Nanobody variants against an AhpD-family alkylhydroperoxidase-like protein

Target, an AhpD-family alkylhydroperoxidase-like protein from the Bacteroidota/Chlorobiota group: MVTINSFPNEAGLNKKNKSYLEYFNKRLGRTPNLLVTMMHSDQALSTYYTFHSRKTSLSKREIEAITLTVSQHNGAMYCLSAHTMIAKLNGFSDENILELRRASASFDSKLEALVKLAVYLARHTNSIDNSLLDNFFAAGYTKEHLIDMLQVIGDTVITNITGRVFQIPIDYPPAKELW

Starting nanobody, numbered sequentially along the chain: QVQLVESGGGLVQAGGSLRLSCAVSGRTSGILAVGWFRQAPGKEREFVATIIWYFNGILYADSVKGRFTISRDTAKNMVFLQMNSLKIEDTALYYCAVRQNLDPSSFQDPKDYSYWGQGTQVTVSS

In silico complex, binder last:
Amino acid sequence: MVTINSFPNEAGLNKKNKSYLEYFNKRLGRTPNLLVTMMHSDQALSTYYTFHSRKTSLSKREIEAITLTVSQHNGAMYCLSAHTMIAKLNGFSDENILELRRASASFDSKLEALVKLAVYLARHTNSIDNSLLDNFFAAGYTKEHLIDMLQVIGDTVITNITGRVFQIPIDYPPAKELW
Amino acid sequence: QVQLVESGGGLVQAGGSLRLSCAVSGRTSGILAVGWFRQAPGKEREFVATIIWYFNGILYADSVKGRFTISRDTAKNMVFLQMNSLKIEDTALYYCAVRQNLDPSSFQDPKDYSYWGQGTQVTVSS
């Protein structure tokens, strides 16, 4: 079995990646482990961070709801741990977060429609459920929101798979395990 | 809704060590960061160190790097400031403070901290 090092050798980082390391260390006091892992590539972090920082029609709460739902589906404990804390900062209770991880939101019917569609799309890459789409639009979402939700799902899958493949050590409070 | 109680201040000789504690209680679920600030007589309150709660990022003022260590006990909601190699210039009233603000400003600005303790006096003698 080949063991993959989670982090690149710091001496071998190019100028762009070193600038990102300085940037996050200055703002946050350290660089999140996931972002350091992306520095194995000369270009991946800069491209990903630009994409991740995109303007969107979705609120921060909607982004976190999708991210928690998709991350639970993919069993991504690194991303679940990071986004549990970010979700709390955006007003979700612990109980809300556990619901979202189960692709449910009894406390918010609009978010319910959002996460039901998000988990379906994360599971079923070759099919469409028209009733879930109808519910999404009936909740007041638009085609613009749908495109933006697909970008959040894609963003989430990038980080979920990166965390799994590189076995990235969790540098956030660990999320509760769910079965 | 958040309460902070500092302890561990006192009189210490230059070159000595002291450990400050900050007990954080109340509604702690939305804490973004816990920081230490200090104020010497006749001076403005200045940043010493902060720990970013959700991520364990740590920032120090340049004047204390290598001498002070901030840490936390998550189970007890305690934050500590281990102060080594103390100098006369470290004499001040030391405050802990909580930031719950999501704005993208610096973690070093006291204006961005919502709740403050009463302070604990540290006096360094020659």
């Amino acid at each position: 079995m080949v063991t993959i090092n989670s982090f690149p050798n710091e001496a071998g980082l190019n100028k762009k990646n070193k600038s990102y390391l300085e940037y996050f260390n200055k703002r946050l006091g350290r660089t999140p482990n996931l972002l350091v892992t992306m520095m194995h590539s000369d270009q991946a972090l800069s491209t990903y961070y630009t994409f991740h920082s995109r303007k969107t029609s979705l609120s921060k709460r909607e982004i976190e709801a999708i991210t928690l739902t998709v991350s639970q589906h993919n069993g991504a404990m690194y991303c679940l741990s990071a986004h549990t804390m970010i979700a709390k900062l955006n007003g979700f209770s612990d109980e809300n977060i556990l619901e979202l991880r189960r692709a449910s939101a009894s406390f918010d019917s609009k978010l319910e429609a959002l996460v039901k569609l998000a988990v379906y799309l994360a599971r079923h890459t070759n099919s469409i459920d028209n009733s879930l789409l109808d519910n999404f639009f009936a909740a007041g979402y638009t085609k613009e929101h749908l495109i933006d939700m697909l970008q959040v799902i894609g963003d989430t899958v990038i980080t979920n798979i990166t965390g799994r493949v590189f076995q990235i050590p969790i540098d956030y409070p660990p999320a509760k395990e769910l079965w | 809704q958040v309460q902070l109680v500092e302890s561990g201040g006192g009189l210490v000789q230059a070159g000595g060590s002291l450990r400050l504690s900050c007990a954080v209680s109340g509604r702690t679920s939305g804490i973004l960061a816990v920081g230490w600030f200090r104020q010497a007589p006749g001076k403005e309150r200045e940043f010493v160190a902060t720990i970013i709660w959700y991520f364990n990022g740590i920032l120090y003022a340049d004047s204390v790097k290598g001498r002070f260590t901030i840490s936390r006990d998550t189970a007890k909601n305690m934050v500590f400031l281990q102060m080594n190699s103390l100098k006369i210039e470290d004499t001040a009233l030391y405050y802990c403070a909580v930031r719950q603000n999501l704005d993208p400003s610096s973690f070093q600005d006291p204006k961005d901290y919502s709740y403050w303790g009463q302070g604990t006096q540290v006096t360094v003698s020659s």

All structures and changes in binding described here were predicted by computer, and none was measured.

1. G30Y+L32I+I58R+L59V came out behind the starting nanobody, the initial reference, in the prediction. The binder's L32, in CDR1, had rested on target L89, and its L59, in CDR2, on target L28 and G29. Isoleucine and valine branch close to the backbone and may have fitted these spots poorly, but the variant had no reliable pose in which to check.

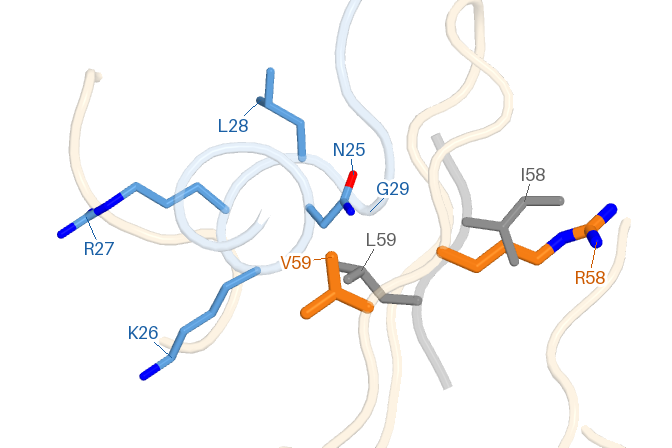
Binder swaps L59V and I58R near target R27, L28 and G29, with old side chains gray, new ones orange and target residues blue. The close-ups each come from a single predicted structure, whose polar contacts are dashed; the text follows the consensus of the predictions, so the two can differ.

2. With F55W+L59G+L102H, computed binding went down. The binder's F55, in CDR2, had lain against target L28, R30, P32 and Y172, and its L102, in CDR3, against target L89. The swaps enlarged the ring, removed one leucine side chain and made another polar, plausibly disturbing nonpolar packing. The model could not place this variant confidently.

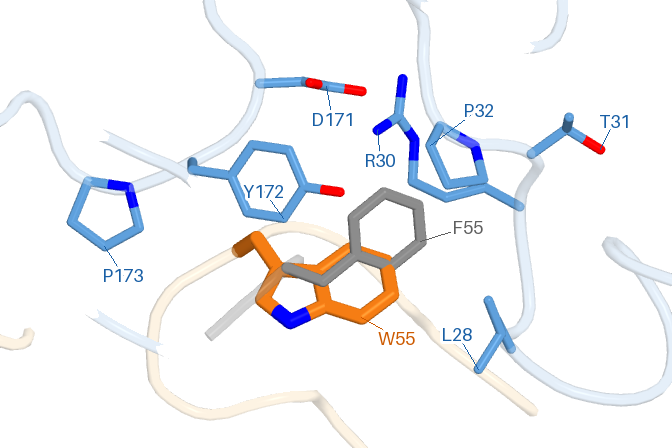
F55W overlaid on the reference pose, near target L28, R30, P32 and Y172.

3. G30A+F55Y+N56R+F107R was less likely to bind, by the model. Binder N56 had grazed target R30, and binder F107 target R27 and L28. Both new arginines would have brought positive charge toward arginines of the target, though repulsion remained a guess because the pose was uncertain.

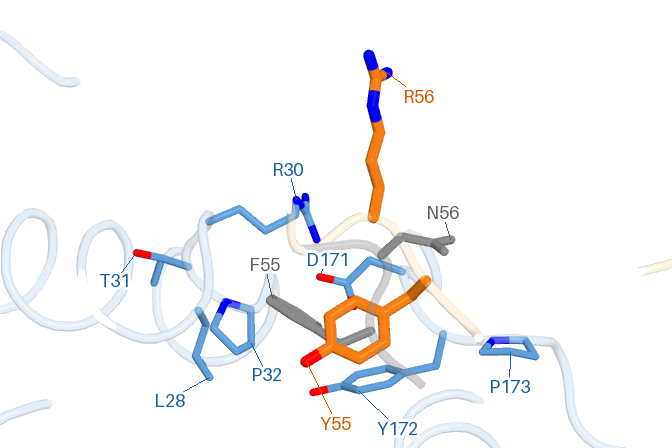
F55Y and N56R overlaid on the reference pose, near target L28, R30 and Y172.

4. Predicted affinity fell with S29N+I52L+Y54N+L102Q. The binder's Y54 had covered target M85, L89 and Y172, while its I52 met target L28. Polar amides at binder positions 54 and 102 probably offered less to the greasy surface around target L89. No dependable pose emerged.

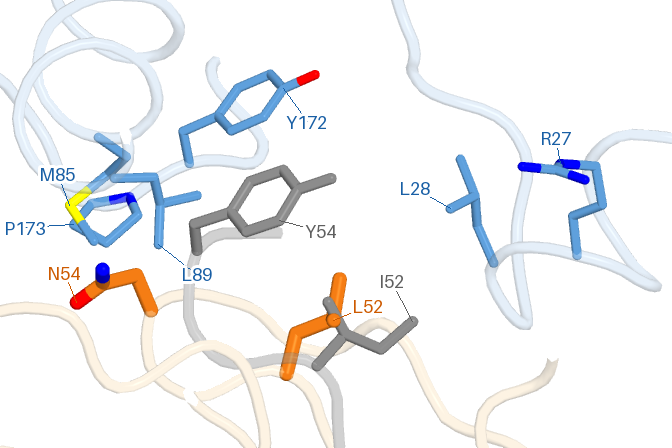
Y54N and I52L overlaid on the reference pose, near target L28, M85, L89 and Y172.

5. S29Q+G30D+F55Y gave a predicted loss. Binder S29 and G30 had only brushed target K88 and L89, respectively. An aspartate beside a leucine, or a hydroxyl added to the well-packed ring at binder position 55, could have been costly to bury, but the unresolved pose left this open.

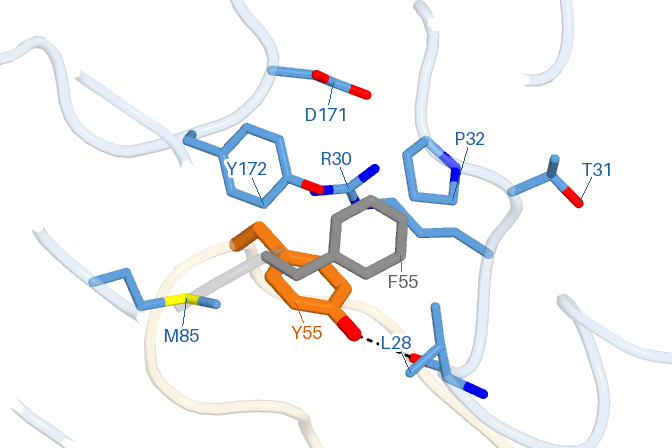
F55Y near target L28, R30, P32 and Y172.

6. Computed binding dropped for Y54F+F55L+G57W. Binder G57 had sat at the edge of target L28, G29 and R30, where a helix gives way to a loop. Tryptophan may have been too bulky there, and leucine lacked the flat face of binder F55. The variant's own contacts could not be established.

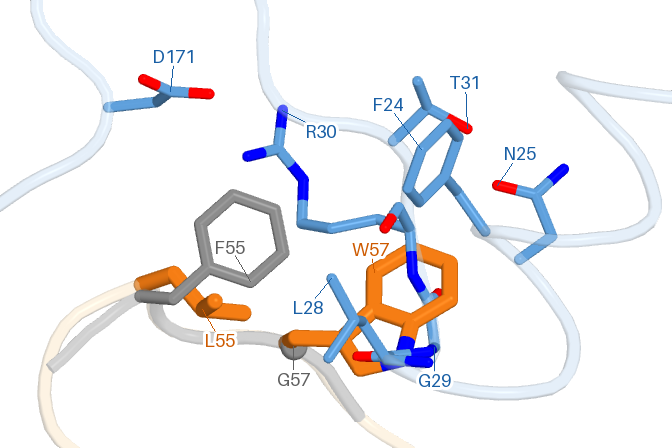
F55L and G57W overlaid on the reference pose, near target L28, G29 and R30.

7. S29D+G30Y+F55Y+L59F fell behind the reference in the prediction and found no convincing pose. The binder's new aspartate might have paired with target K88, but it arrived with added bulk at positions facing target L89, L28 and G29. The individual effects could not be separated.

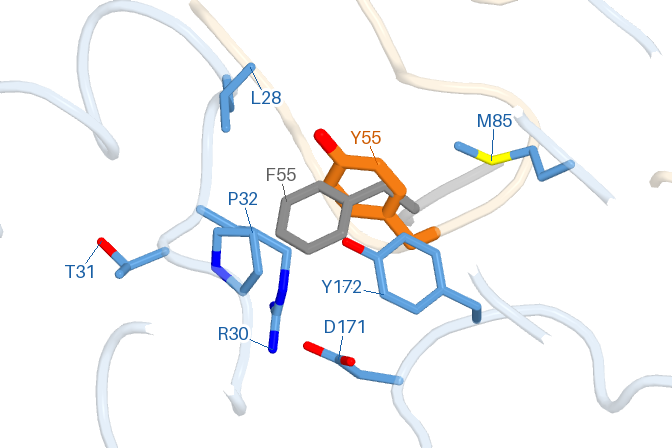
F55Y beside target L28, R30, M85 and Y172.

8. By the model, F55L+G57N+L59F+L102F was less likely to bind. The binder lost a ring at position 55 and gained rings where leucines had met target L28 and L89. These positions stayed hydrophobic, which suggested that shape, or the loss of the flexible glycine, mattered. The docking was too uncertain to say more.

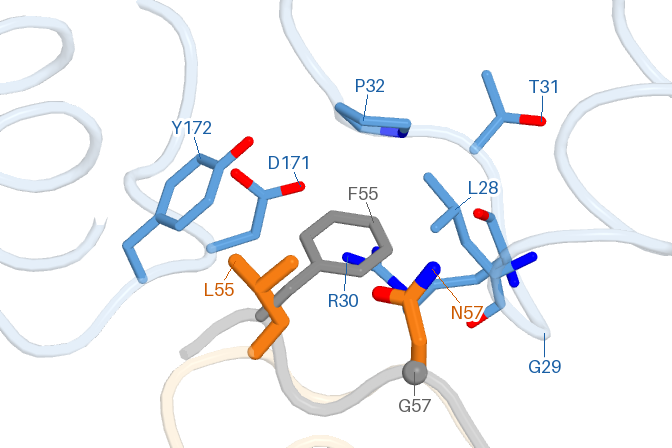
F55L and G57N overlaid on the reference pose, near target L28, G29, R30 and Y172.

9. S29G+L32A+F55L+G57Y lowered predicted affinity. Alanine shortened the binder's reach toward target L89, and leucine replaced the ring that had spanned target L28, R30, P32 and Y172. Thinner packing was a reasonable explanation, although no trustworthy pose supported it.

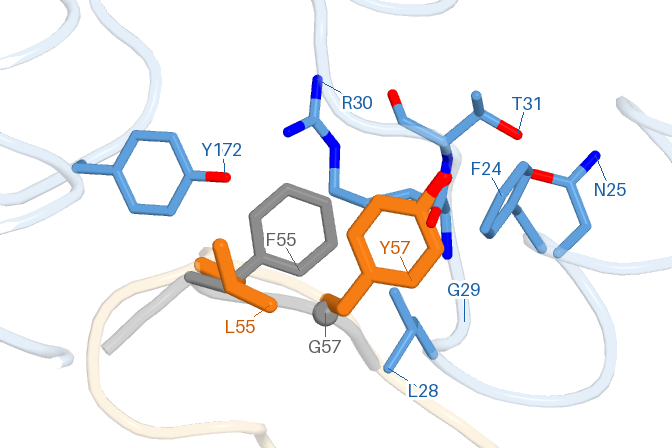
F55L and G57Y overlaid on the reference pose, near target L28, G29 and R30.

10. A predicted loss followed G30F+Y54R+I58S+L59R. Arginines replaced binder side chains that had lain on target M85, L89 and Y172 and on target L28 and G29. These largely nonpolar patches, flanked by basic residues, seemed poor places for positive charge. Again the binder's placement was unclear.

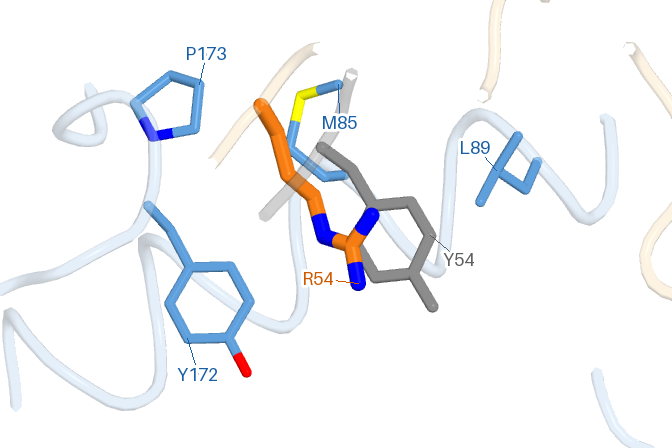
Y54R overlaid on the reference pose, near target M85, L89 and Y172.

11. F55V+F107M came out behind in the prediction, without a settled pose. Valine could hardly have covered the target surface that binder F55 had, while methionine changed a CDR3 position only loosely engaged with target R27 and L28. The smaller residue at 55 was the likelier cause, but it was not tested alone.

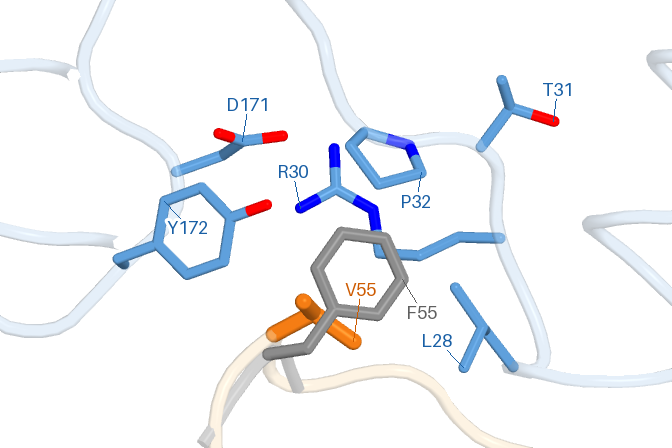
F55V near target L28, R30, P32 and Y172.

12. With G30S+F107L, computed binding went up, and the variant became the reference. Binder S30 still only skimmed target L89, but binder L107 settled against target R27 and L28, which phenylalanine had merely grazed. Leucine's shape may have let CDR3 sit closer, since the backbone of binder L102 gained a hydrogen bond to target R27. CDR2 contacts also shifted: binder Y54 exchanged target L89 and Y172 for P173, binder F55 reached target D171, and binder L59 left target G29.

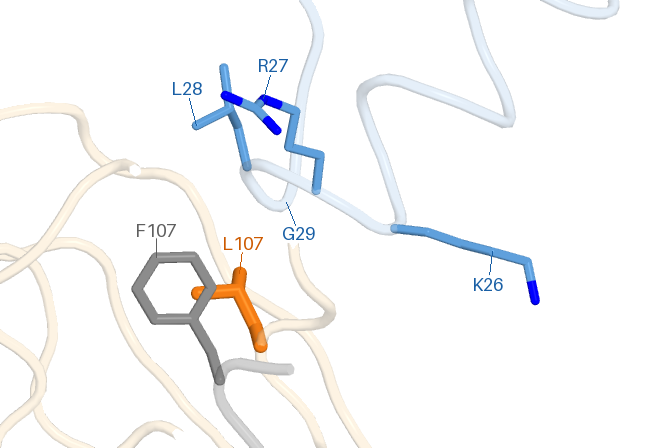
F107L beside target K26, R27 and L28.

13. Y54F+P104A+S105D brought a predicted gain and was carried forward. Binder F54 kept target M85 and P173 and regained L89 and Y172. The backbone of binder A104 formed a hydrogen bond to target R27, perhaps helped by release from proline's rigid ring. Binder D105 set a negative charge near that arginine, though contact remained slight. No swap could be credited alone.

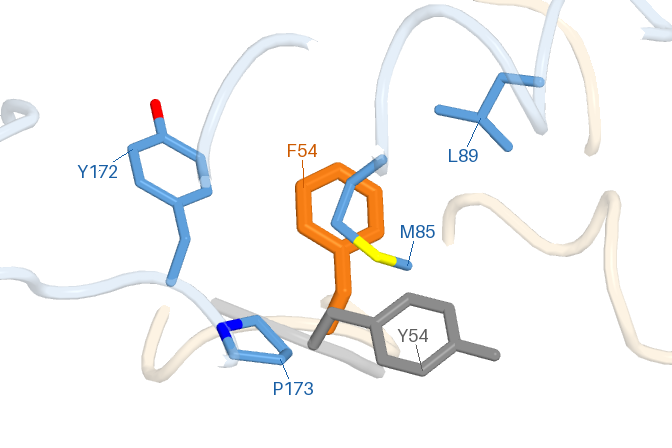
Y54F among target M85, L89, Y172 and P173.

14. Predicted affinity rose with I31T+L32Y+F54Y+G57K, making it the next reference. Where leucine had touched only target L89, binder Y32 bridged the helices bearing target L28 and M85/L89, and hydrogen-bonded to the L28 backbone. Binder K57 bonded to the backbone of target G29, and binder S30 to that of target K88. The binder's restored Y54 traded target Y172 for K88, its I52 and F55 left target L28 for G29 and M85, respectively, and its T31 stayed marginal. Wider packing, anchored by backbone bonds, probably accounted for the gain.

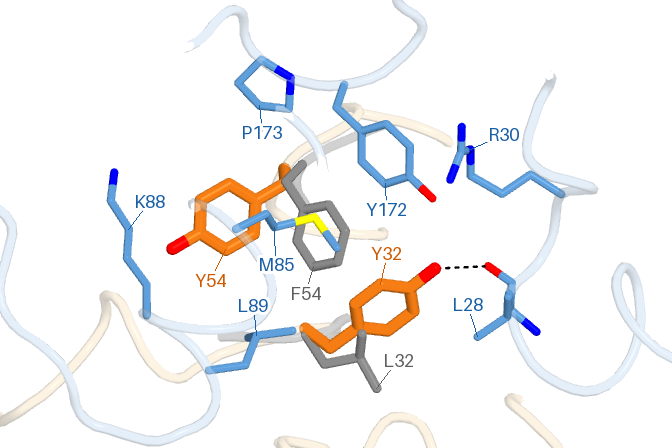
F54Y and L32Y near target L28, M85, K88 and L89.

15. K111D+D112E+S114A was less likely to bind, by the model. None of these CDR3 positions touched the target steadily before or after. A salt bridge that binder D105 had by then formed with target R27 disappeared, but the contacts offered no direct explanation.

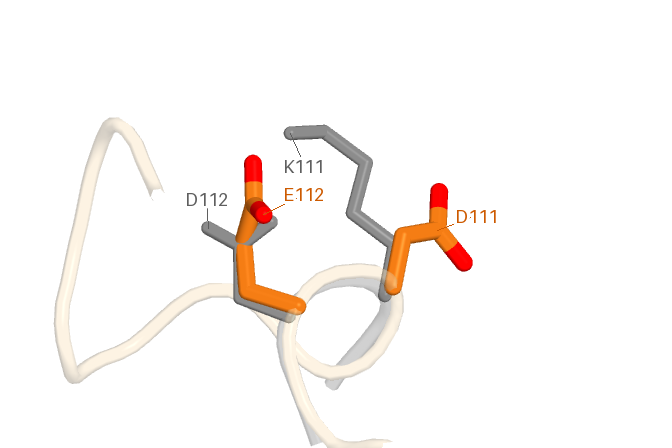
K111D and D112E, with no target residue close enough to be drawn.

16. Computed binding went down sharply with R27K+T31V+Y32W+Y54F. Binder W32 still covered target L28, M85 and L89 but lacked tyrosine's hydrogen bond to the L28 backbone. Binder F54 lost target K88 and L89, binder S30 lost its bond to target K88, and binder V31 remained peripheral. The salt bridge to target R27 passed from binder D105 to D103, and binder K27 gained a bond to the backbone of target G91. That evidently did not compensate, suggesting that the tyrosines had supplied more than bulk.

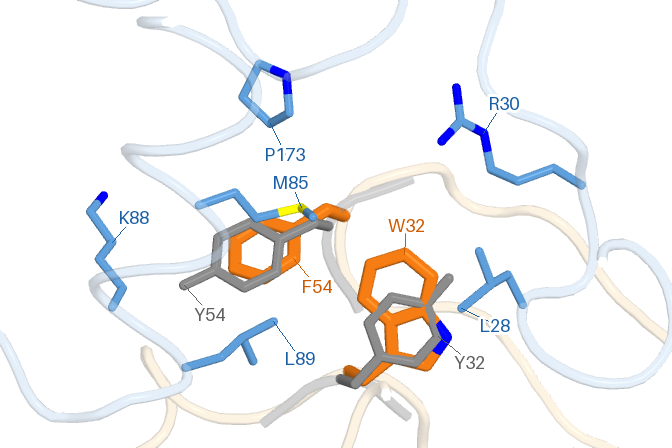
Y32W and Y54F near target L28, M85, K88 and L89.

17. T28I+W53L+Q108R+K111D came out ahead in the prediction and became the reference. None of the swapped binder residues made steady contact with the target, so the interface did not explain the gain; an effect on loop shape was possible. The bridge from binder D105 to target R27 vanished here too, so neither its loss nor K111D necessarily lowered computed binding.

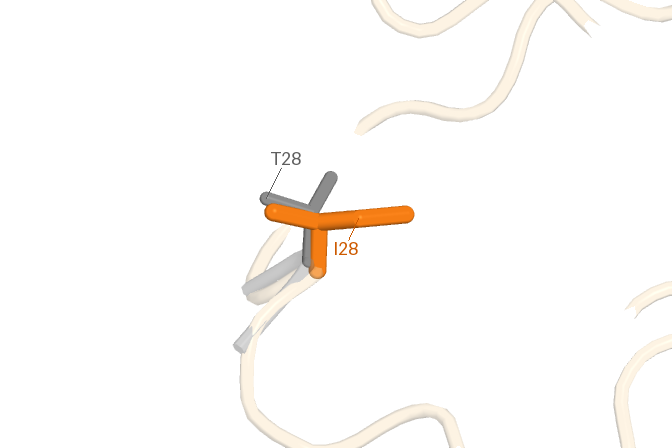
T28I, with no target residue near enough to be shown.

18. Y54F+D103S produced a predicted loss. Binder F54 kept the tyrosine's contacts with target M85, K88 and L89 and added P173. Serine, however, gave up the salt bridge that binder D103 had made with target K60, and binder N101 lost its hydrogen bond to the same lysine. Since phenylalanine at 54 had also appeared in an improved variant, losing the hold on target K60 seemed the likelier cause.

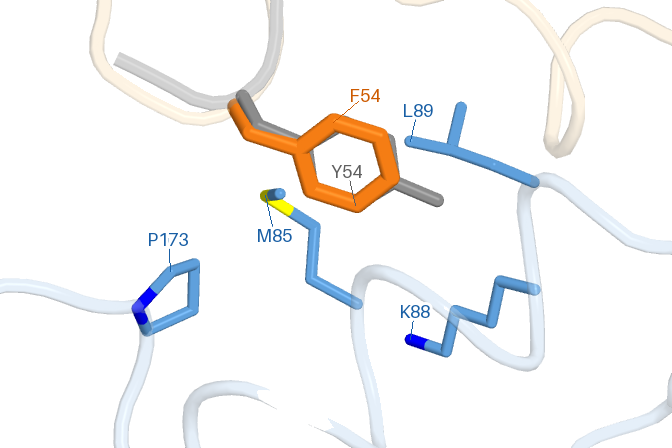
Y54F beside target M85, K88, L89 and P173.

The best design was variant 17, which had a confidently modelled interface and was far more likely to bind than the start, by the model. It carried T28I+G30S+I31T+L32Y+W53L+G57K+P104A+S105D+F107L+Q108R+K111D.

Final sequence: QVQLVESGGGLVQAGGSLRLSCAVSGRISSTYAVGWFRQAPGKEREFVATIILYFNKILYADSVKGRFTISRDTAKNMVFLQMNSLKIEDTALYYCAVRQNLDADSLRDPDDYSYWGQGTQVTVSS

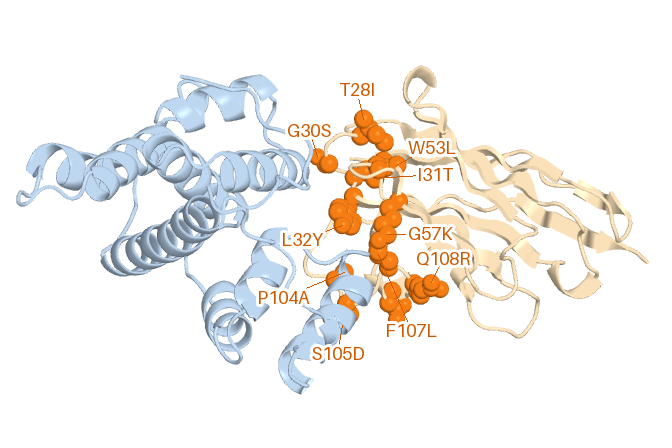
The final complex, with the target pale blue, the binder pale orange and side chains that differ from the start as orange spheres.

The predictions favored nonpolar cover for target L28, M85, I86 and L89, supplied by the binder's Y32, Y54, F55, L102 and L107. Tyrosine suited binder position 32, where it both packed and bonded to the target backbone. Position 54 took either tyrosine or phenylalanine in improved designs, and every improved design kept F55, which ended against target R30, M85 and Y172.

Around this core, the model favored hydrogen bonds to the target's K26–G29 stretch. Binder K57 and R99 reached the backbones of target G29 and R27, the backbones of binder L102 and A104 bonded to target R27, and binder L107 paired backbone to backbone with target K26. Target K60 was met by an acid and an amide, binder D103 and N101.

The predictions argued against replacing binder F55, putting polar or charged residues at 54 or 102, using tryptophan at 32 and removing the acid at 103. Each was tried only alongside other swaps, so these cautions remained inferences.